# Shaping a nanobody against the CUB domain of nas-39

The surface this nanobody covers is a face of beta strands bordered by loops, with exposed hydrophobic side chains and acidic groups at its edges. It belongs to the CUB domain of the zinc metalloproteinase nas-39 from Caenorhabditis elegans.

Target sequence: CGGYLKASNGSISSPNFPEMYPNSKTCIWEIEAPDGYHIFLNFTKFNVEGMKTECAYDYVKIGDSEKLCGEYHEALLFTTPRNRVRIEFSSDSSVERDGFFANFIAD

Starting nanobody: QVQLQESGGGLVQAGGSLRLSCAASGNVSIIQFMGWYRQAPGKEREFVAGIGRRFTIYADSVKGRFTISRDNAKNTVYLQMNSLKPEDTAVYYCAALTYSYSSEYWGQGTQVTVSS

Modelled complex:
């Protein structure tokens, strides 16, 4: 899981998606778009274990954002300040969930 | 700051059409993406359609029926809603995303009611 993605569009997901993600996993994506572009992220599926106010266990972090966790039924949309973004997924040693799926587009 | 003003809502019979407008004003240069969400009574807000600088996206429930477009000279985004169904009845909100990692600006909403 994770890796460097130099592309105008693509997708990232939790390991095993659409099945439950494994325990004790860390995935780091680096997405690079062309100079002068920004990255649009569309999380169409998101179910990551945790209390939305704290995310003490499992989380997704987008660049300098606060940690994201919990279950969202609506699409989660983000734009980036630059043409690069680091996205981190981390799972601890406990309960798993369905995970996430996100599309990205350089714009 | 950015201000968003929706217009074009109203009452229409099933099968009919409406065009919504969202005019952006203020510091519009920071807007990366504009889109439409809707919320029916007793339901969660849902994404409808959006437009970036080089792309458009649509929720599956409206694909083929709704078309989003933009007039950059007027800083206005349009939602052409065709083949309307009673299920499309909702308050429609315009939203704008900036370079931040969250949706930052929302309009006040415009009511769309589709009668059977």
């Amino acid at each position: 899981c994770g890796g460097y993605l130099k592309a105008s569009n693509g997708s990232i997901s939790s390991p095993n998606f659409p099945e439950m993600y494994p325990n004790s996993k860390t995935c780091i994506w680096e997405i690079e778009a062309p100079d002068g572009y920004h990255i649009f992220l569309n999380f169409t599926k998101f179910n990551v274990e945790g209390m939305k106010t704290e995310c003490a266990y499992d989380y997704v972090k987008i660049g300098d954002s606060e940690k994201l966790c919990g279950e969202y039924h609506e699409a989660l949309l983000f734009t980036t300040p630059r043409n690069r973004v680091r996205i981190e997924f981390s799972s601890d040693s406990s309960v798993e969930r369905d995970g996430f799926f996100a599309n990205f587009i350089a714009d | 700051q950015v201000q968003l003003q929706e217009s074009g809502g109203g009452l229409v019979q099933a099968g009919g059409s409406l065009r919504l407008s969202c005019a952006a004003s203020g510091n519009v240069s920071i807007i990366q993406f504009m889109g439409w969400y809707r919320q029916a009574p007793g339901k969660e807000r849902e994404f409808v359609a959006g437009i970036g600088r080089r792309f458009t996206i649509y929720a599956d429930s409206v694909k083929g029926r709704f078309t989003i477009s933009r007039d950059n000279a007027k800083n206005t985004v349009y939602l052409q809603m065709n083949s309307l169904k009673p299920e499309d009845t909702a308050v429609y909100y315009c939203a704008a995303l900036t370079y931040s990692y969250s949706s930052e600006y929302w309009g006040q909403g415009t009511q769309v009611t589709v009668s059977s």

All structures here are computed, as is every verdict on whether a swap strengthens, weakens or maintains binding. Numbering is sequential along each chain and follows no antibody scheme. Swaps are always in the nanobody, and each variant is compared with the best design so far.

At the start, the nanobody's CDR1 lies against target His38, Phe40, Leu77 and Thr79. CDR2 gathers around target Asp107, while CDR3 runs along target Thr79 toward Pro81.

## Arg53→Ile and Tyr101→Trp

What do two more hydrophobic side chains do?

Predicted binding is about the same, so neither swap is kept. In CDR2, Ile53 loses arginine's side-chain hydrogen bond to target Asp107 but retains the backbone one. In CDR3, Trp101 covers tyrosine's patch around target Ile62 and Pro81 and adds Asp64 and Val85, with no evident net gain.

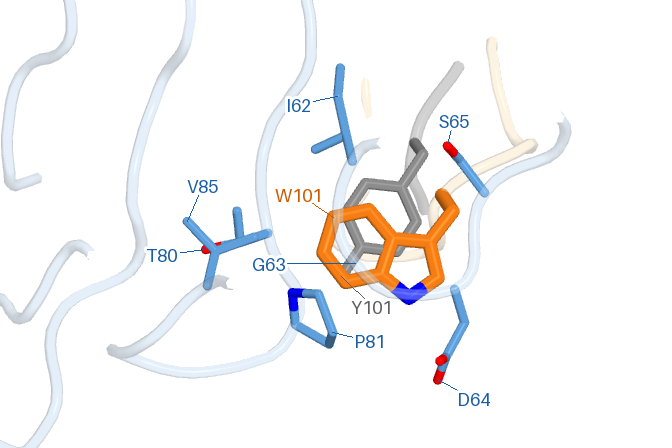
Tyr101→Trp near target Ile62, Asp64, Pro81 and Val85, with the old side chain gray, the new one orange and target residues blue. These views use one predicted model apiece and draw its polar contacts as dashes; the text goes by what most predictions agree on, which may be fewer bonds.

## Arg53→Asn and Ser102→Gly

What happens when both positions shrink?

Binding is expected to hold steady, and the starting design stays. Asn53 also gives up the side-chain bond to target Asp107 while keeping the backbone one. Position 102 only grazes target Phe78 with either residue.

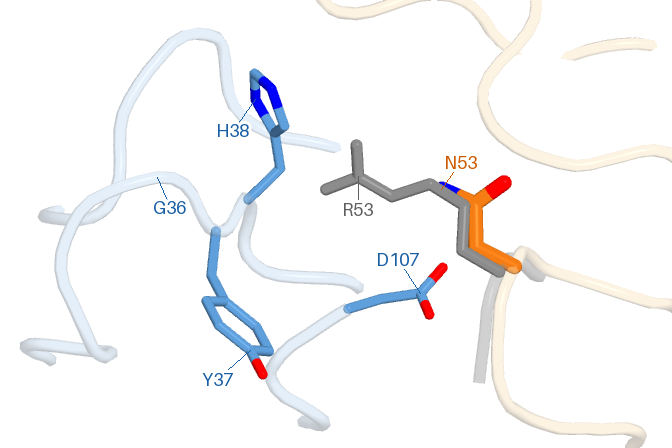
Arg53→Asn beside target Gly36, Tyr37, His38 and Asp107.

## Gly52→Phe and Leu97→Arg

How does a ring in CDR2 fare alongside a charge in CDR3?

The pair is predicted to impair binding and is dropped. Gly52 only skims target Asp107, while Leu97 rests on target Leu77 and Thr79. The variant cannot be placed reliably, so crowding at 52 and a charge against a greasy patch are only possible explanations.

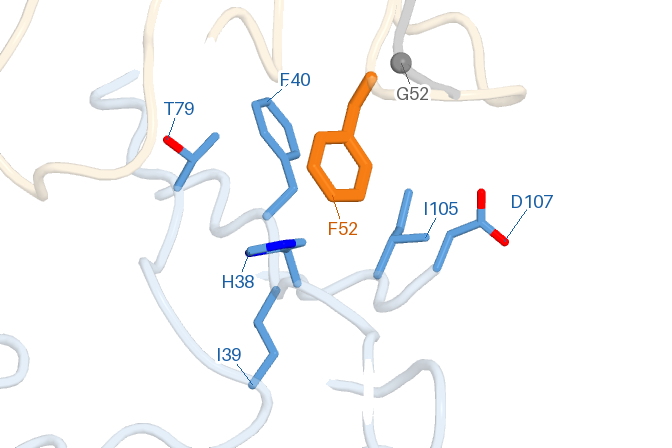
Gly52→Phe with target His38, Phe40, Ile105 and Asp107.

## Gln32→Thr and Ser102→Val

What comes of two branched side chains?

Predicted binding scarcely moves, and neither is kept. In CDR1, Thr32 trades glutamine's contact with target His38 for a hydrogen bond to target Thr79. However, the nanobody's Leu97 and Thr98 lose their hold on Thr79, which may cancel any gain. Val102 makes no lasting contact.

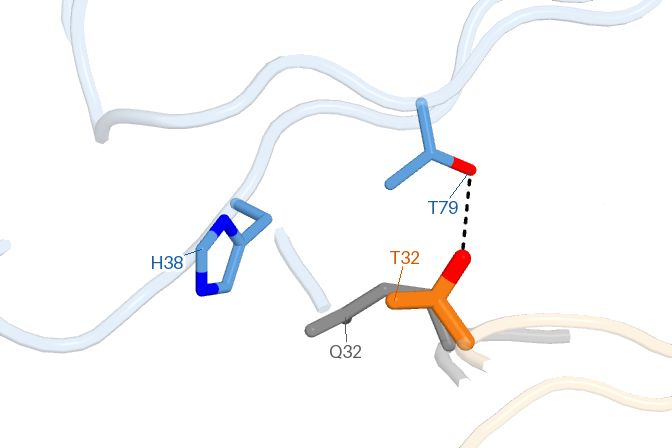
Gln32→Thr beside target His38 and Thr79.

## Leu97→Phe and Tyr101→Ala

What if CDR3 gains one ring and loses another?

This is expected to hurt, and the variant is set aside with no dependable binding arrangement. Alanine could hardly cover Tyr101's broad patch from target Ile62 to Pro81, and phenylalanine may fit poorly where leucine meets target Leu77. Either could be responsible.

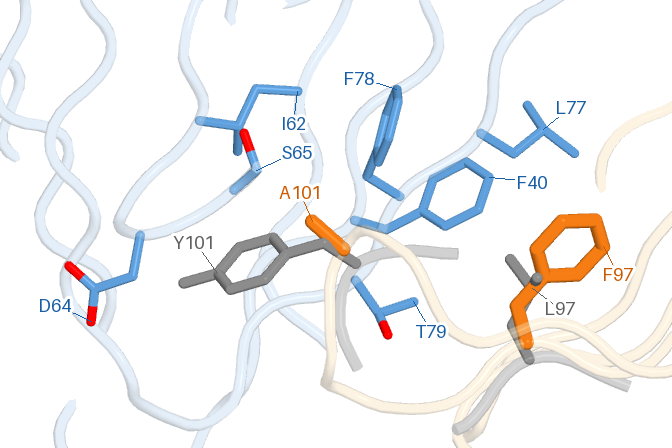
Tyr101→Ala and Leu97→Phe with target Ile62, Leu77, Phe78 and Thr79.

## Gly52→Glu and Tyr99→Phe

What follows from adding an acid and removing a hydroxyl?

The swaps are predicted to impair binding severely and are discarded. No trustworthy placement emerges. Tyr99 in CDR3 lies on target His38 and Pro81, and phenylalanine retains its ring. Suspicion therefore leans toward Glu52, which adds bulk and negative charge near the target's acidic Asp107.

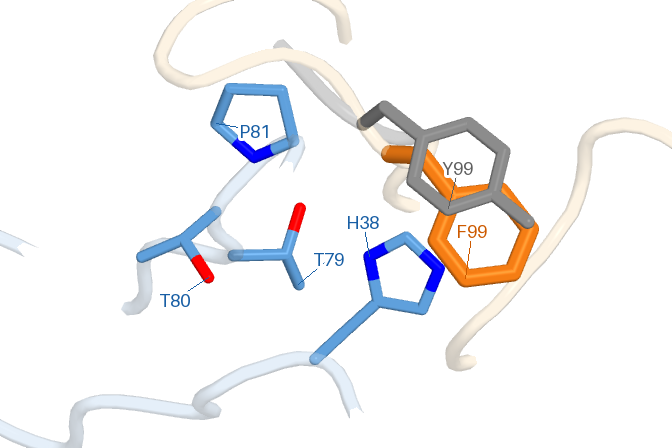
Tyr99→Phe near target His38, Thr79, Thr80 and Pro81.

## Arg54→Leu and Phe55→Trp

How do neighboring swaps in CDR2 fare?

They are expected to hurt badly and are not kept. Arg54 normally leans on target Tyr37 and Asp107, and Phe55 sits against target Phe40, Ile105 and Asp107. The variant's position is too uncertain to show which site suffers.

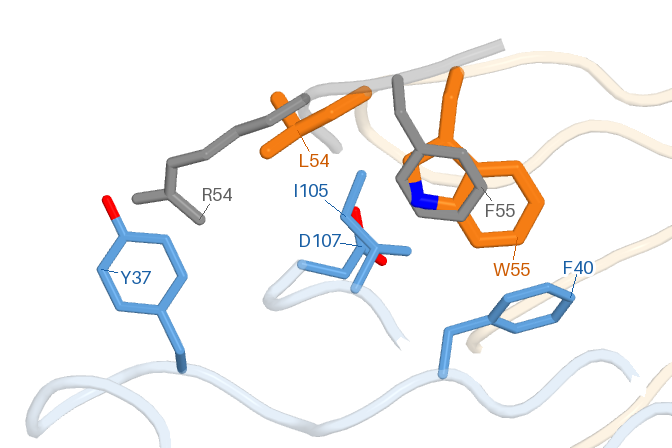
Phe55→Trp and Arg54→Leu with target Tyr37, Phe40, Ile105 and Asp107.

## Leu97→Tyr and Tyr101→Lys

What does a more polar CDR3 do?

It is predicted to impair binding, so the starting design remains. Lys101 forms a salt bridge with target Asp64 but abandons tyrosine's broad packing. Tyr97 just brushes target Leu77 and leaves Thr79. An exposed charge pair seems to be poor compensation for so much lost contact.

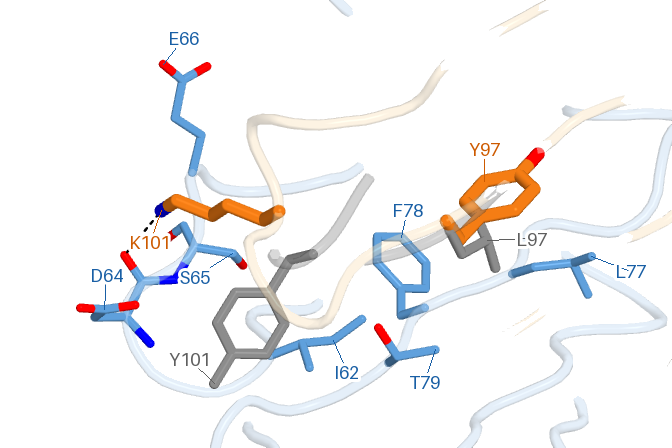
Tyr101→Lys and Leu97→Tyr near target Asp64, Leu77 and Thr79.

## Arg53→Asn and Arg54→Tyr

What happens without either CDR2 arginine?

Predicted binding is essentially unchanged, and the swaps are not adopted. Tyr54 reproduces arginine's packing on target Tyr37 and Asp107, and both positions keep their backbone hydrogen bonds to Asp107. Those bonds appear to matter more than positive charge.

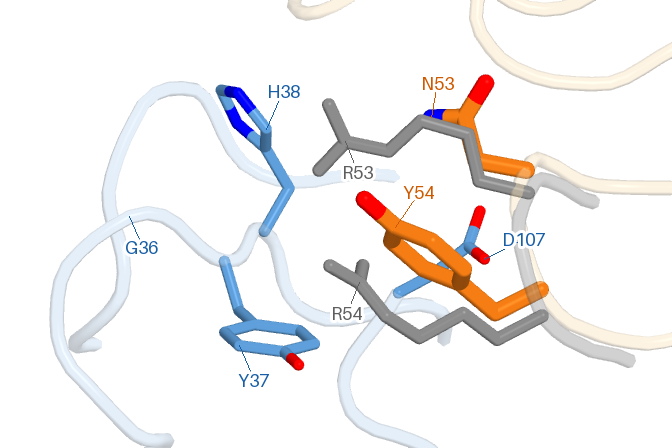
Arg54→Tyr and Arg53→Asn beside target Tyr37, His38 and Asp107.

## Gln32→Leu and Glu104→Arg

What about a greasier CDR1 and a charge reversal in CDR3?

The pair is predicted to improve binding and becomes the best design so far. Leu32 keeps glutamine's contacts with target His38 and Thr79, perhaps at a lower cost in shedding water. Glu104 has no stable partner, whereas Arg104 hydrogen-bonds to the backbone of target Leu77. The nanobody's Arg53 also reaches target Gly36, and its Leu97 reaches target Phe78. The credit cannot be divided between the swaps.

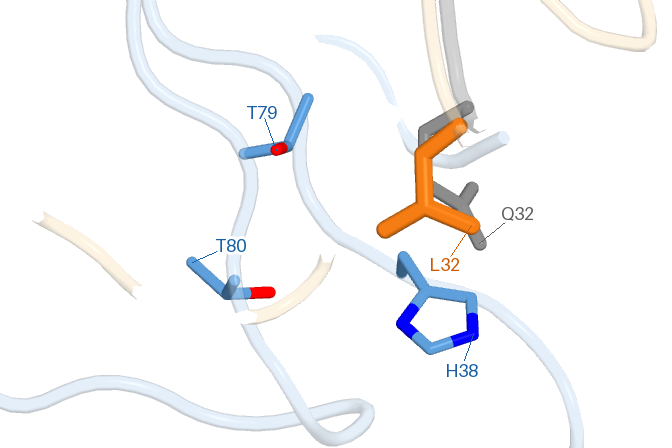
Gln32→Leu beside target His38, Thr79 and Thr80.

## Phe55→Gly and Ser100→Gly

What do two glycines do?

They are expected to hurt greatly and are rejected, with no convincing complex to inspect. Ser100 in CDR3 has no persistent contact in the best design so far. Losing Phe55's ring against target Phe40 and Ile105 is the likelier cause, although looser loops could contribute.

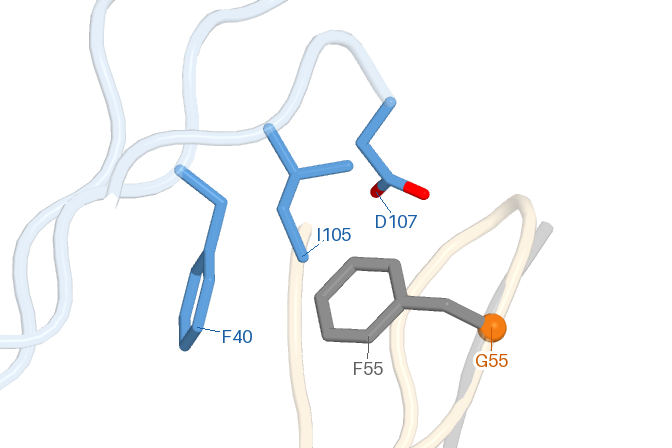
Phe55→Gly with target Phe40, Ile105 and Asp107.

## Phe55→Asn and Arg104→Phe

What if CDR2 turns more polar and CDR3 more aromatic?

This is predicted to impair binding sharply and is dropped. Asn55 gains hydrogen bonds to target Ala106 and Asp107 but leaves Phe40. Phe104 cannot make arginine's bond to target Leu77, and the nanobody's Arg53 loses a bond to target Asp107. The new polar contacts apparently do not cover these losses.

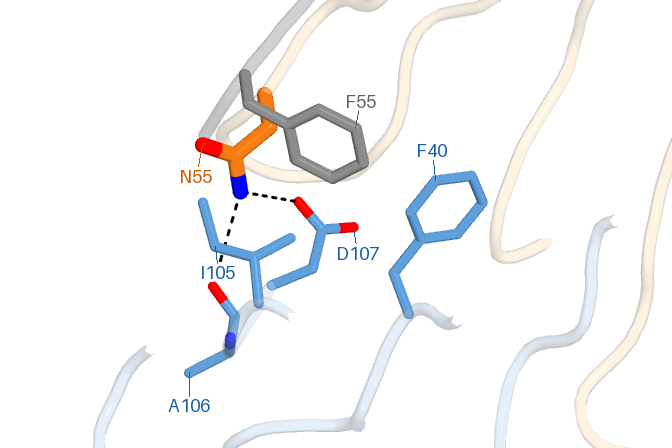
Phe55→Asn near target Phe40, Ile105, Ala106 and Asp107.

## Phe33→Tyr and Arg53→Leu

How does an extra CDR1 hydroxyl combine with leucine in CDR2?

The combination is expected to hurt considerably and is left behind. Tyr33 still meets target Phe40 and Leu77, while Leu53 loses side-chain bonds to the backbone of target Gly36 and Asp107. Since earlier variants tolerate replacing Arg53, a hydroxyl in a hydrophobic spot is a plausible but unproven culprit.

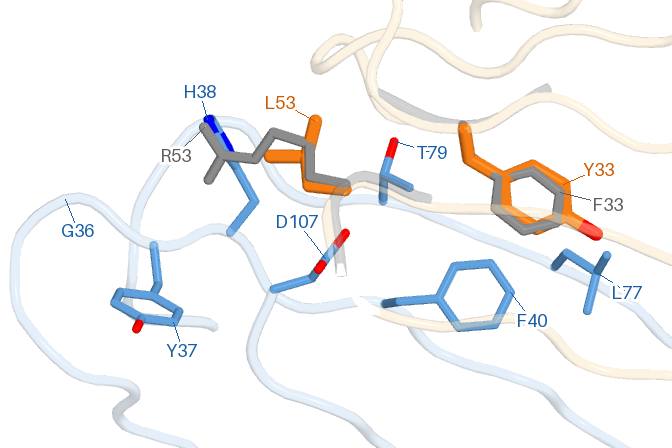
Arg53→Leu and Phe33→Tyr with target Gly36, Phe40, Leu77 and Asp107.

## Tyr99→Ile and Ser103→Asp

What do a smaller hydrophobic residue and an acid do in CDR3?

Together they are predicted to improve binding, and both join the best design so far. Ile99 rests on target Pro81 as tyrosine does, and position 103 makes no regular contact before or after. The contacts do not explain the gain.

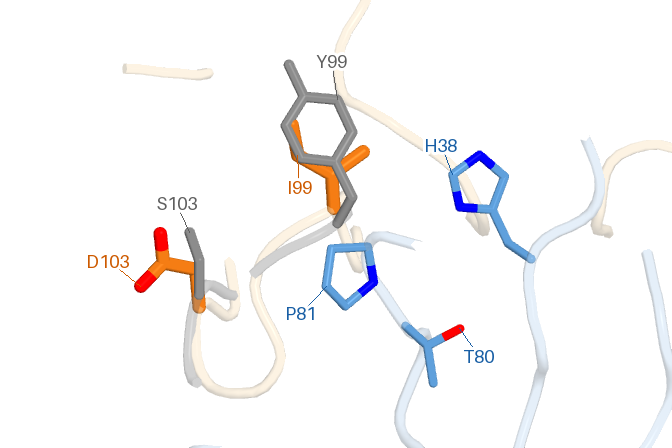
Tyr99→Ile beside target His38, Thr80 and Pro81.

## Phe55→Trp and Ile57→Val

What if one CDR2 side chain grows while another shrinks?

The variant is predicted to impair binding substantially and is not retained. Trp55 touches the same target residues as phenylalanine, and Val57 loses a faint contact with target Phe40. Elsewhere, the nanobody's Arg54 trades a bond to target Asp107 for one to Tyr37, and contacts with target His73 and Phe78 disappear. The larger ring may shift how the nanobody sits.

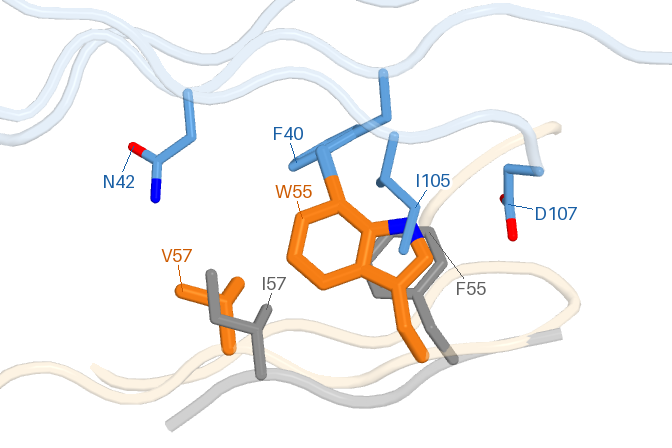
Phe55→Trp and Ile57→Val near target Phe40, Asn42, Ile105 and Asp107.

## Leu32→Glu and Phe55→Leu

How does an acid in CDR1 pair with leucine at position 55?

The swaps are expected to hurt markedly and are discarded. Glu32 loses target His38, while Leu55 still reaches target Phe40 and Ile105. Despite some new contacts elsewhere, the nanobody's Leu97 and Thr98 release target Thr79. A charge at 32 or a poorer fit at 55 could be to blame.

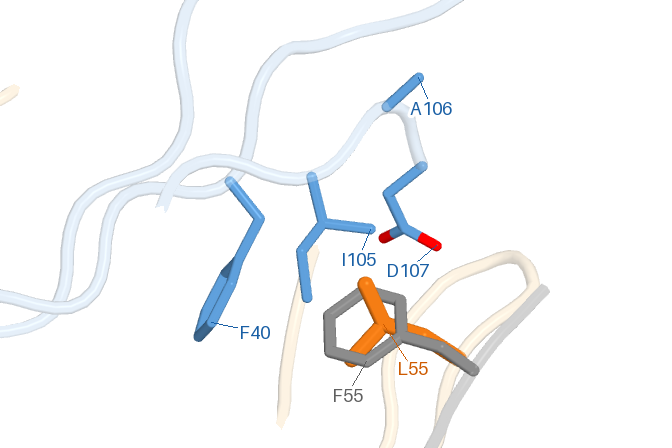
Phe55→Leu with target Phe40, Ile105, Ala106 and Asp107.

## The overall best design

The best design carries Gln32→Leu, Tyr99→Ile, Ser103→Asp and Glu104→Arg. It is predicted to bind far better than the start, though its modelled interface is only moderately certain.

Final nanobody: QVQLQESGGGLVQAGGSLRLSCAASGNVSIILFMGWYRQAPGKEREFVAGIGRRFTIYADSVKGRFTISRDNAKNTVYLQMNSLKPEDTAVYYCAALTISYSDRYWGQGTQVTVSS

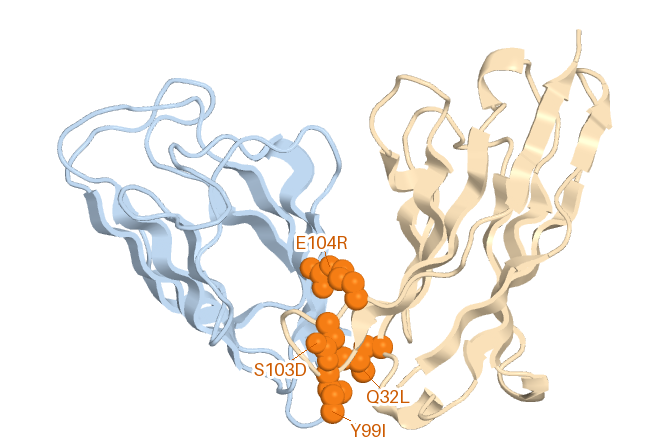
The final complex, with the target pale blue, the nanobody pale orange and the side chains that differ from the start as orange spheres.

## What this target wants

The predictions favor well-fitted hydrophobic cover on the strands: nanobody Phe33 and Phe55 against target Phe40, Leu32 against target His38 and Thr79, and Leu97 along target Leu77 to Thr79. Every variant replacing Phe55 fares much worse, though each also carries a second swap. Position 101 suits a large aromatic residue, and isoleucine suffices at 99 beside target Pro81.

The favored polar anchors involve backbone atoms: nanobody positions 53 and 54 to target Asp107, Thr98 to target Thr79, and Arg104 to target Leu77. In the framework, Arg45 pairs with target Glu74. Side chains at 53, 54 and 102 have some latitude, and Asp103 belongs to a favored pair for unclear reasons.

The predictions argue against enlarging Gly52, putting bulkier residues at 97, adding a hydroxyl at 33 or an acid at 32, and trading broad packing for a salt bridge or extra hydrogen bonds. All these cautions are inferred from paired swaps.